Designing a minibinder against a CENP-V/GFA domain-containing protein

The target is a CENP-V/GFA domain-containing protein from Alphaproteobacteria.

Target sequence: MSGDSETYQGICYCGACSVSAAGKPMVMAYCHCHSCRKWHSAPVNAWCLWSADNVSLSGPTVQSDKNDESHRVSCGKCGGALVNIKPGKDIVAVYAMSLDESGLSFEPTFHIFYGERVFDMADGLPKWKTVPTSFGGDGVAMPEPDKTGWISLNTRAQG

Starting binder: GRRVYTLILSEEELRRLLKEEGIDVDVDKYTSYNIKRVDLPGGIRVVVEIWRDKNGRIVVKIRVVTEKEELSEEDRRLIRKVVIEVITDVLNQ

Here is the predicted structure of the unmutated complex.
Amino acid sequence: MSGDSETYQGICYCGACSVSAAGKPMVMAYCHCHSCRKWHSAPVNAWCLWSADNVSLSGPTVQSDKNDESHRVSCGKCGGALVNIKPGKDIVAVYAMSLDESGLSFEPTFHIFYGERVFDMADGLPKWKTVPTSFGGDGVAMPEPDKTGWISLNTRAQG
Amino acid sequence: GRRVYTLILSEEELRRLLKEEGIDVDVDKYTSYNIKRVDLPGGIRVVVEIWRDKNGRIVVKIRVVTEKEELSEEDRRLIRKVVIEVITDVLNQ
Repeated sequence: MSGDSETYQGICYCGACSVSAAGKPMVMAYCHCHSCRKWHSAPVNAWCLWSADNVSLSGPTVQSDKNDESHRVSCGKCGGALVNIKPGKDIVAVYAMSLDESGLSFEPTFHIFYGERVFDMADGLPKWKTVPTSFGGDGVAMPEPDKTGWISLNTRAQG
Repeated sequence: GRRVYTLILSEEELRRLLKEEGIDVDVDKYTSYNIKRVDLPGGIRVVVEIWRDKNGRIVVKIRVVTEKEELSEEDRRLIRKVVIEVITDVLNQ
């Protein structure tokens, strides 16, 4: 049974840090950008977006910032990535895998920074070269790939 | 409609608040980024974020989210009490 006020709970790998998010996420999507790939050591990042008003984050976290616009936060004990906080926009991207076993159904609606991808995903979802115009991007859509699979381990421009 | 009241405390303002309230916590030991959310009666939500900026200084961001057009004196007293309790709890982690 689902309710309008459902809360999704997640923990890092070691259990020392927790995140919770109240209500349905505003957006669920994949990011293929180089920064996400480096930060997560993964070909793609699955993320879910909430208003900061609806997120709790507790425990011995650490932040790994390259600028003041975005705070990448992980567990200080195990290194598990948890959230990316955009304080000037009052939004928090909670990494979908930190909410594994929370009961949240991950239902992404698009891919961003697909131009920087190393892995094709033939899932039928819109694929934006950078971000859609509603997120301030160039709004350039990329074609659906023929198949799912690796294309490169490098970040060379896919122009 | 929905109203959001935002207060941001610098580290100096935080230390002054703690001193005025007689709270003995070691601000220098806090190195985390925590967000705490507390729901109060009357549809009032208090959200407190505490982190360190790029210069290593503590920042406390307090948001009070409500549908009420005006906060009563009782509401304001409860909010203040809750904010201080949350800050104390977060800093003592």

All structures and outcomes here are computed predictions, not laboratory measurements.

Round 1. What happens with arginine in place of the binder's Thr31 and glycine in place of Ser32?

Prediction: Predicted affinity rises sharply, and this design becomes the current lead. Before and after, both loop positions only graze the target around Thr61, so contacts don't explain the gain. Glycine may help the loop settle, but neither mutation is tested alone.

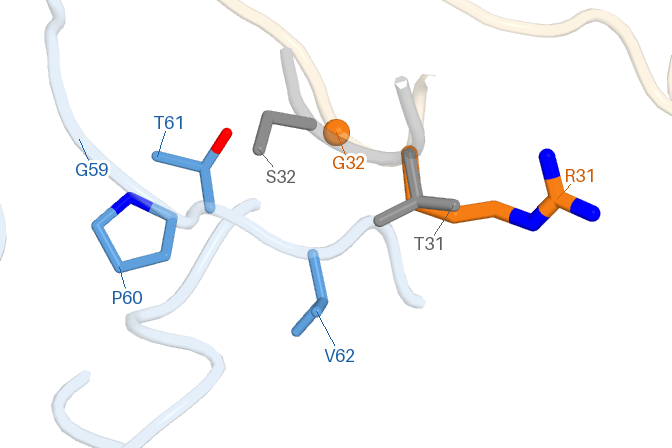
Arginine in place of Thr31 and glycine in place of Ser32 near target Thr61 and Val62, with old side chains gray, new ones orange and target residues blue. The close-ups each come from a single predicted structure, whose polar contacts are dashed; the description keeps to bonds found in a majority of the models.

Round 2. What about leucine in place of both Arg37 and Gln93?

Prediction: Predicted affinity is lower, so the current lead stays. Leu37 spreads along target Asp53 to Ser56, where arginine rested against Asn54. Leu93 touches target Gly59 but loses glutamine's hydrogen bond to its backbone. Added packing may not repay lost polar character.

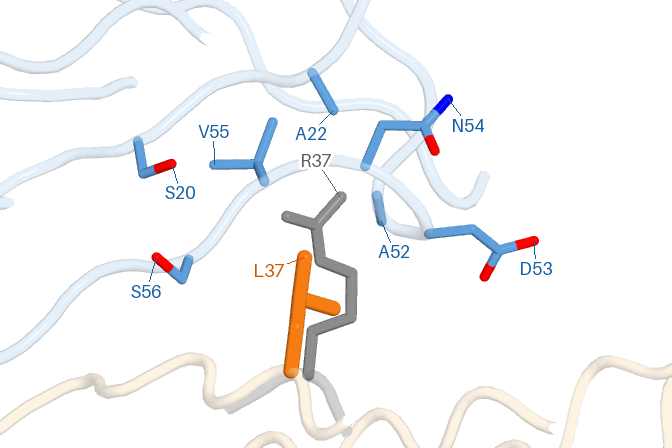
Leucine in place of Arg37, beside target Asp53 to Ser56.

Round 3. How does the binder fare with arginine in place of Lys36 and glutamine in place of Glu49?

Prediction: It comes out ahead in the prediction, and both mutations join the current lead. Arg36 hydrogen-bonds to target Ser58, which lysine hardly reached. Gln49 removes a negative charge near target Asp90, probably easing repulsion. Either change could be responsible.

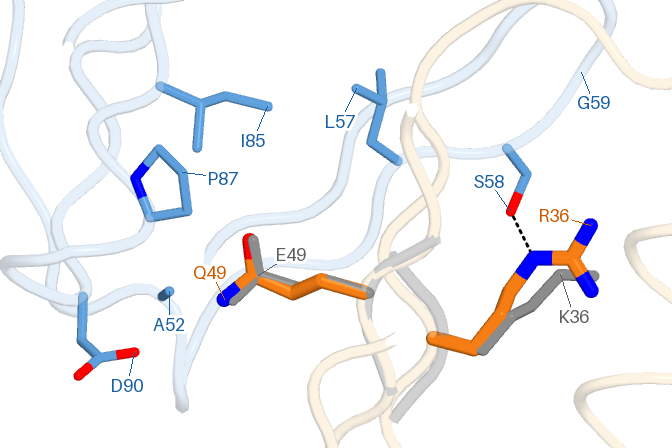
Arginine in place of Lys36 and glutamine in place of Glu49, with target Ser58 and Asp90.

Round 4. What follows from tryptophan in place of Ile35 and arginine in place of Val65?

Prediction: Predicted affinity falls far below the current lead's. Ile35 nestles against target Val55, Ser56, Leu57 and Ile85. Tryptophan keeps the backbone pairing with Leu57 and reaches target Val83 and Val92, but may be too bulky. Arg65 adds a salt bridge to target Asp53 while binder Arg2 loses its own.

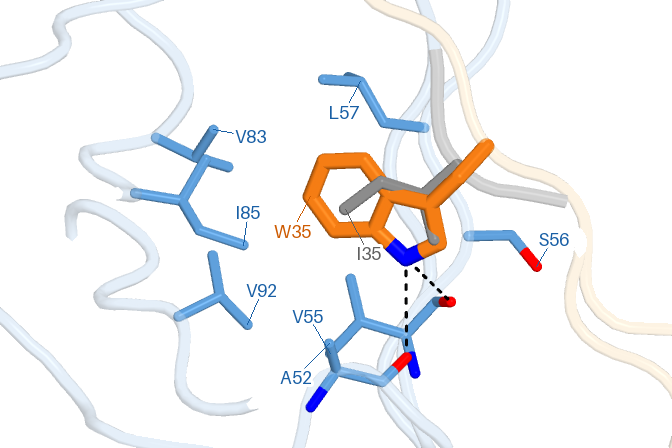
Tryptophan in place of Ile35, among target Val55, Leu57, Val83, Ile85 and Val92.

Round 5. And arginine in place of Ile35, with lysine in place of Arg45?

Prediction: This pair comes out far behind, with no reliable bound arrangement. Arg45 had hydrogen-bonded to target Asp53 and Asn54. Disturbing those bonds, or putting a charge in Ile35's hydrophobic site, could explain the drop.

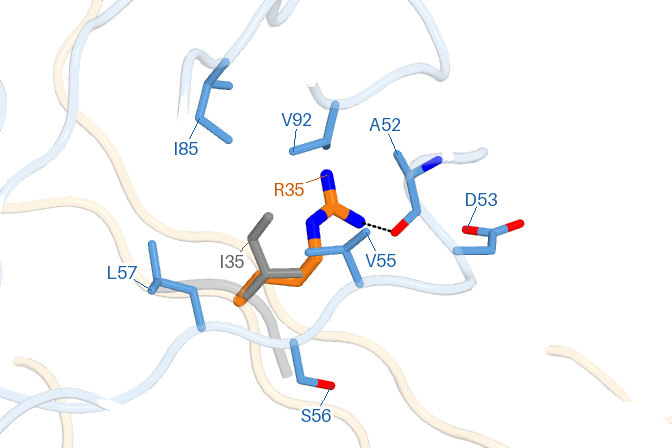
Arginine in place of Ile35, with target Val55, Leu57 and Ile85.

Round 6. What do tyrosine in place of Arg2 and glutamate in place of Tyr33 do?

Prediction: Predicted affinity falls. Tyr2 trades a salt bridge with target Asp53 for contact with target Met1. Glu33 keeps tyrosine's target neighbours Gln63, His71, Val73 and Ile85, and hydrogen-bonds to His71, but its charge may suit this partly hydrophobic patch poorly.

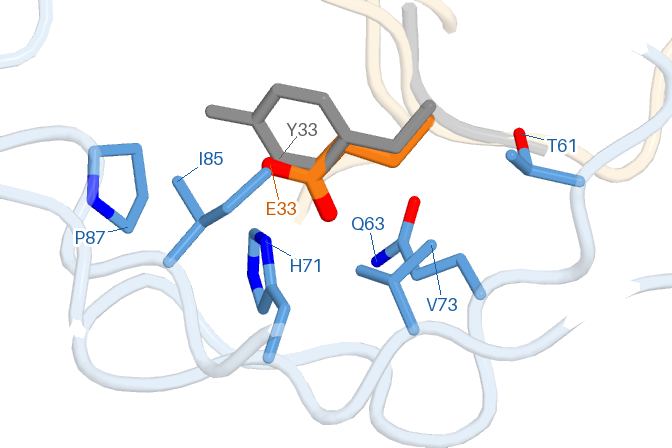
Glutamate in place of Tyr33, with target Gln63, His71, Val73 and Ile85.

Round 7. How about serine in place of Asn34 and asparagine in place of the binder's Asp53?

Prediction: Predicted affinity is much lower. Serine gives up Asn34's contact with target Ser58 and hydrogen bond to the Gly59 backbone. Binder position 53 loses its faint touch on target Asp68, and neighbouring binder Arg52 loses its backbone bond to target Gln63.

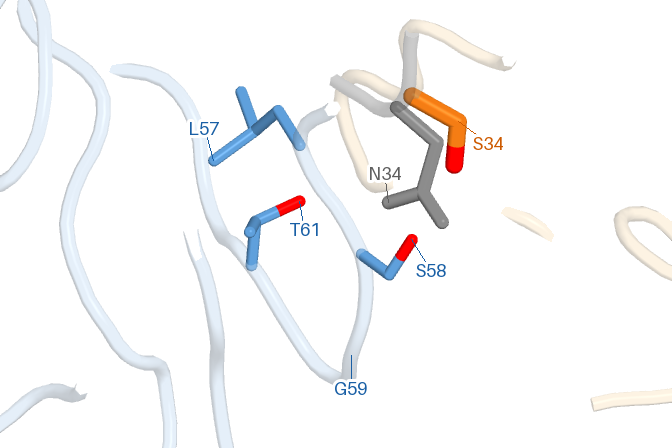
Serine in place of Asn34, near target Leu57, Ser58 and Gly59.

Round 8. What comes of tyrosine in place of Gly32 and glutamine in place of Tyr33?

Prediction: The design lands far behind the current lead and cannot be placed on the target with confidence. Losing glycine's flexibility, or Tyr33's ring against target Val73 and Ile85, may be the cause.

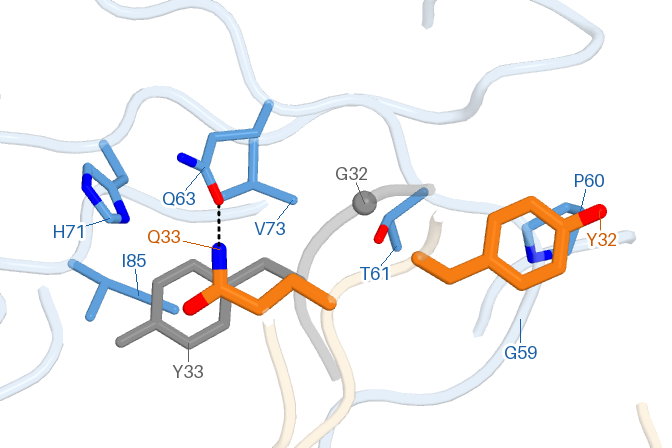
Tyrosine in place of Gly32 and glutamine in place of Tyr33, near target Thr61, Gln63 and Val73.

Round 9. What if the binder has leucine in place of Arg31 and phenylalanine in place of Arg45?

Prediction: Predicted affinity falls steeply. Position 31, previously just brushing target Thr61, gains a backbone bond with target Gln63. Phe45 leans on target Asp53 but cannot reproduce arginine's hydrogen bonds to that residue's backbone and to Asn54, a plausible cost.

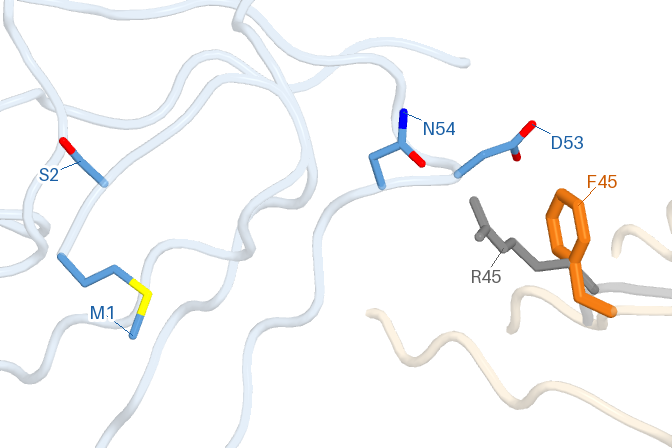
Phenylalanine in place of Arg45, beside target Asp53 and Asn54.

Round 10. Where do lysine in place of Ile35 and glutamate in place of Arg52 leave the design?

Prediction: It comes out far behind, and its placement is uncertain. Arg52 had bonded to target Gln63 through its backbone. As in round 5, a charge in Ile35's hydrophobic site is a likely but unisolated cause.

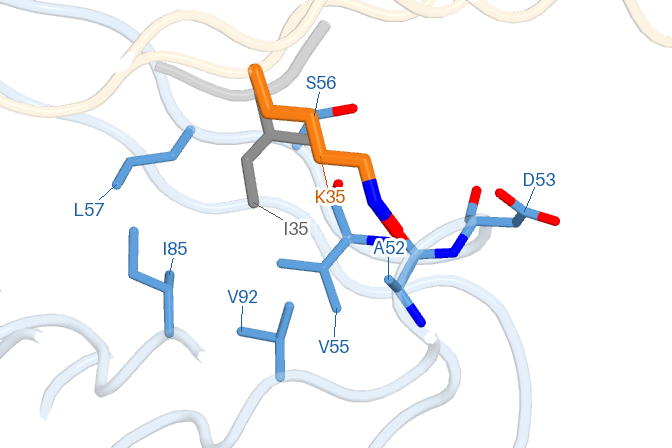
Lysine in place of Ile35, with target Val55, Leu57 and Ile85.

Round 11. What about alanine in place of Asn34 and valine in place of the binder's Asp53?

Prediction: Predicted affinity is about the same, and the current lead stays. Alanine loses Asn34's contacts with target Ser58 and Gly59, as serine did, while Val53 sits more closely against target Asp68. Either valine compensates, or those contacts matter less than round 7 suggests.

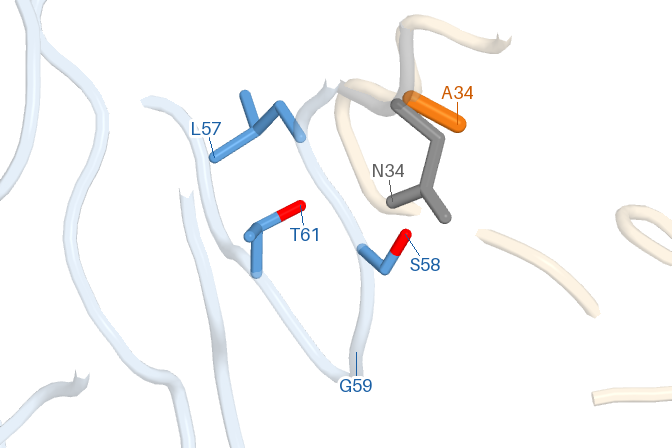
Alanine in place of Asn34, near target Leu57, Ser58 and Gly59.

Round 12. What results from asparagine in place of Arg37 and leucine in place of Glu67?

Prediction: The design comes out roughly level and is not kept. Asn37 exchanges packing against target Asn54 for a hydrogen bond to the Val55 backbone. Binder position 67 makes no lasting target contact either way.

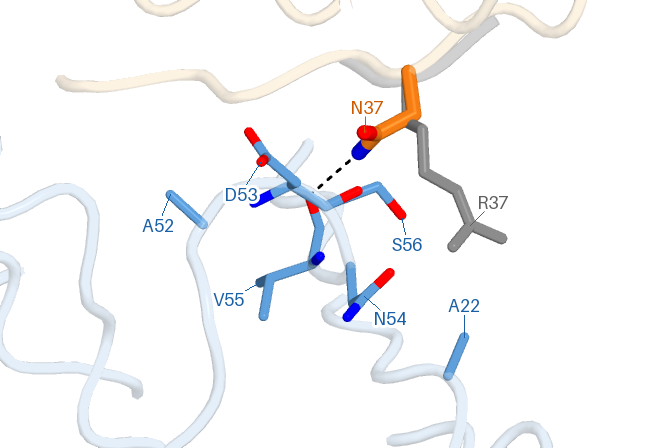
Asparagine in place of Arg37, beside target Asn54 and Val55.

Round 13. And valine in place of Ile44, with arginine in place of Lys54?

Prediction: Predicted affinity hardly moves, leaving the current lead in place. Arg54 keeps lysine's contacts with target Asp68 and adds Lys66 and Asn67, to no apparent benefit. Neither residue at binder position 44 steadily engages the target.

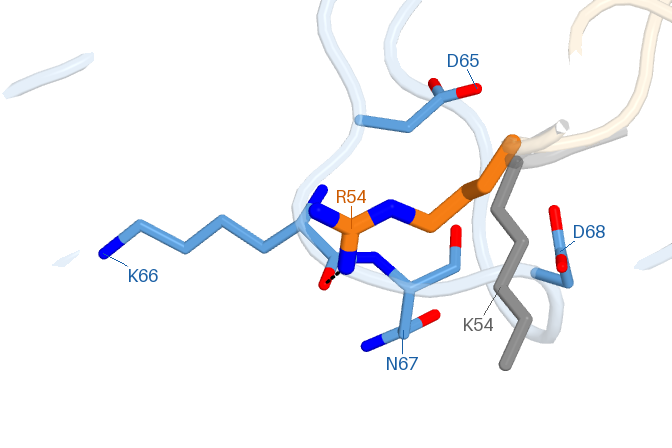
Arginine in place of Lys54, alongside target Lys66, Asn67 and Asp68.

Round 14. What happens with asparagine in place of Tyr33 and lysine in place of the binder's Asp53?

Prediction: Predicted affinity is far lower. Asn33 hydrogen-bonds to target Gln63 but no longer reaches His71 or Ile85. Lys53, like aspartate, only skims target Asp68, so the missing ring seems the likelier cause.

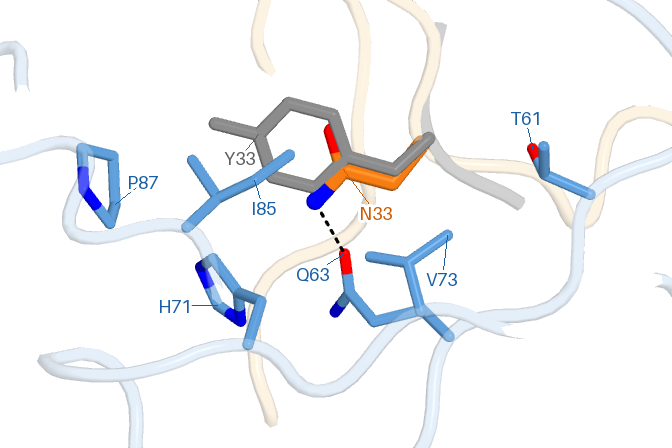
Asparagine in place of Tyr33, with target Gln63, His71, Val73 and Ile85.

Round 15. How do tryptophan in place of Tyr33 and methionine in place of Gly43 fare?

Prediction: They come out far behind in the prediction. Trp33 gains target Leu57, Val83 and Val92 but loses His71, while binder Ile35 loses its packing against target Leu57 and Ile85, suggesting crowding. Position 43 has no steady target contact, though replacing glycine could strain the binder's fold.

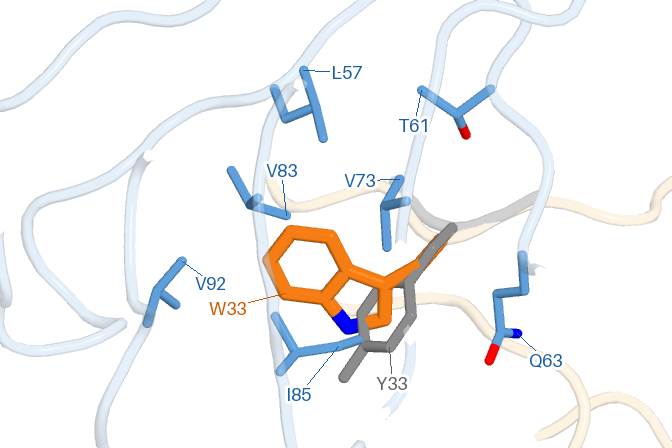
Tryptophan in place of Tyr33, among target Leu57, Val73, Val83 and Ile85.

Round 16. What follows from serine in place of Tyr33 and glutamine in place of Trp51?

Prediction: Predicted affinity falls a long way. Ser33 loses contact with target His71 and Ile85. Gln51 hydrogen-bonds to His71 but gives up tryptophan's packing against target Pro87. Smaller polar side chains probably cover this surface less well than the rings did.

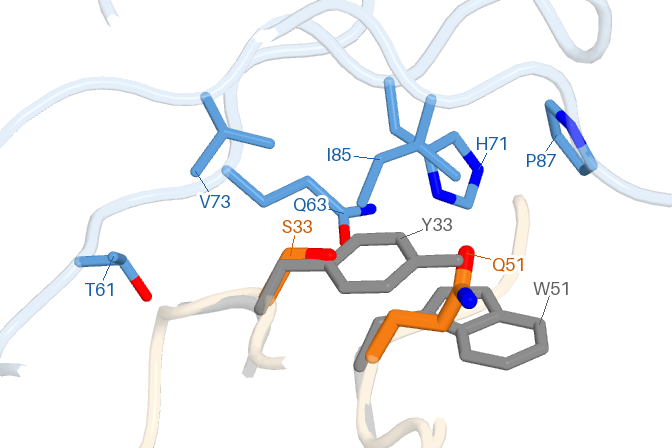
Serine in place of Tyr33 and glutamine in place of Trp51, with target His71, Ile85 and Pro87.

The best design overall is that of round 3, carrying Arg31, Gly32, Arg36 and Gln49. Its predicted affinity is far higher than the starting binder's, and its interface is modelled with confidence.

Final binder: GRRVYTLILSEEELRRLLKEEGIDVDVDKYRGYNIRRVDLPGGIRVVVQIWRDKNGRIVVKIRVVTEKEELSEEDRRLIRKVVIEVITDVLNQ

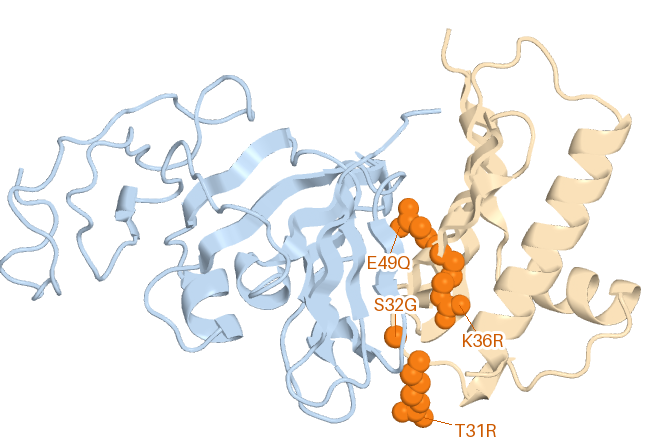
The final complex, with the target pale blue, the binder pale orange and side chains that differ from the start as orange spheres.

What does this target want from a binder? Mutations came in pairs, so single-position lessons are inferences. The predictions favor a binder strand paired with target Leu57, with a medium-sized hydrophobic residue, Ile35, against target Val55, Leu57 and Ile85. Nearby, they favor Tyr33's ring over target Gln63, His71, Val73 and Ile85, preceded in the binder by Arg31 and Gly32.

Around this core, they favor positive charges and hydrogen-bond donors. Binder Arg2, Lys61 and Arg63 meet the acidic target residues Asp53 and Asp90, with neutral binder Gln49 nearby. Binder Arg45 bonds to target Asp53 and Asn54, and binder Arg36 to target Ser58. Binder positions 37, 44, 54 and 67 appear to tolerate some change.

The predictions argue against charge or extra bulk at binder position 35, smaller polar residues or tryptophan at 33, and aromatic rings in place of Arg2 or Arg45. Extra contacts alone do not reliably raise predicted affinity.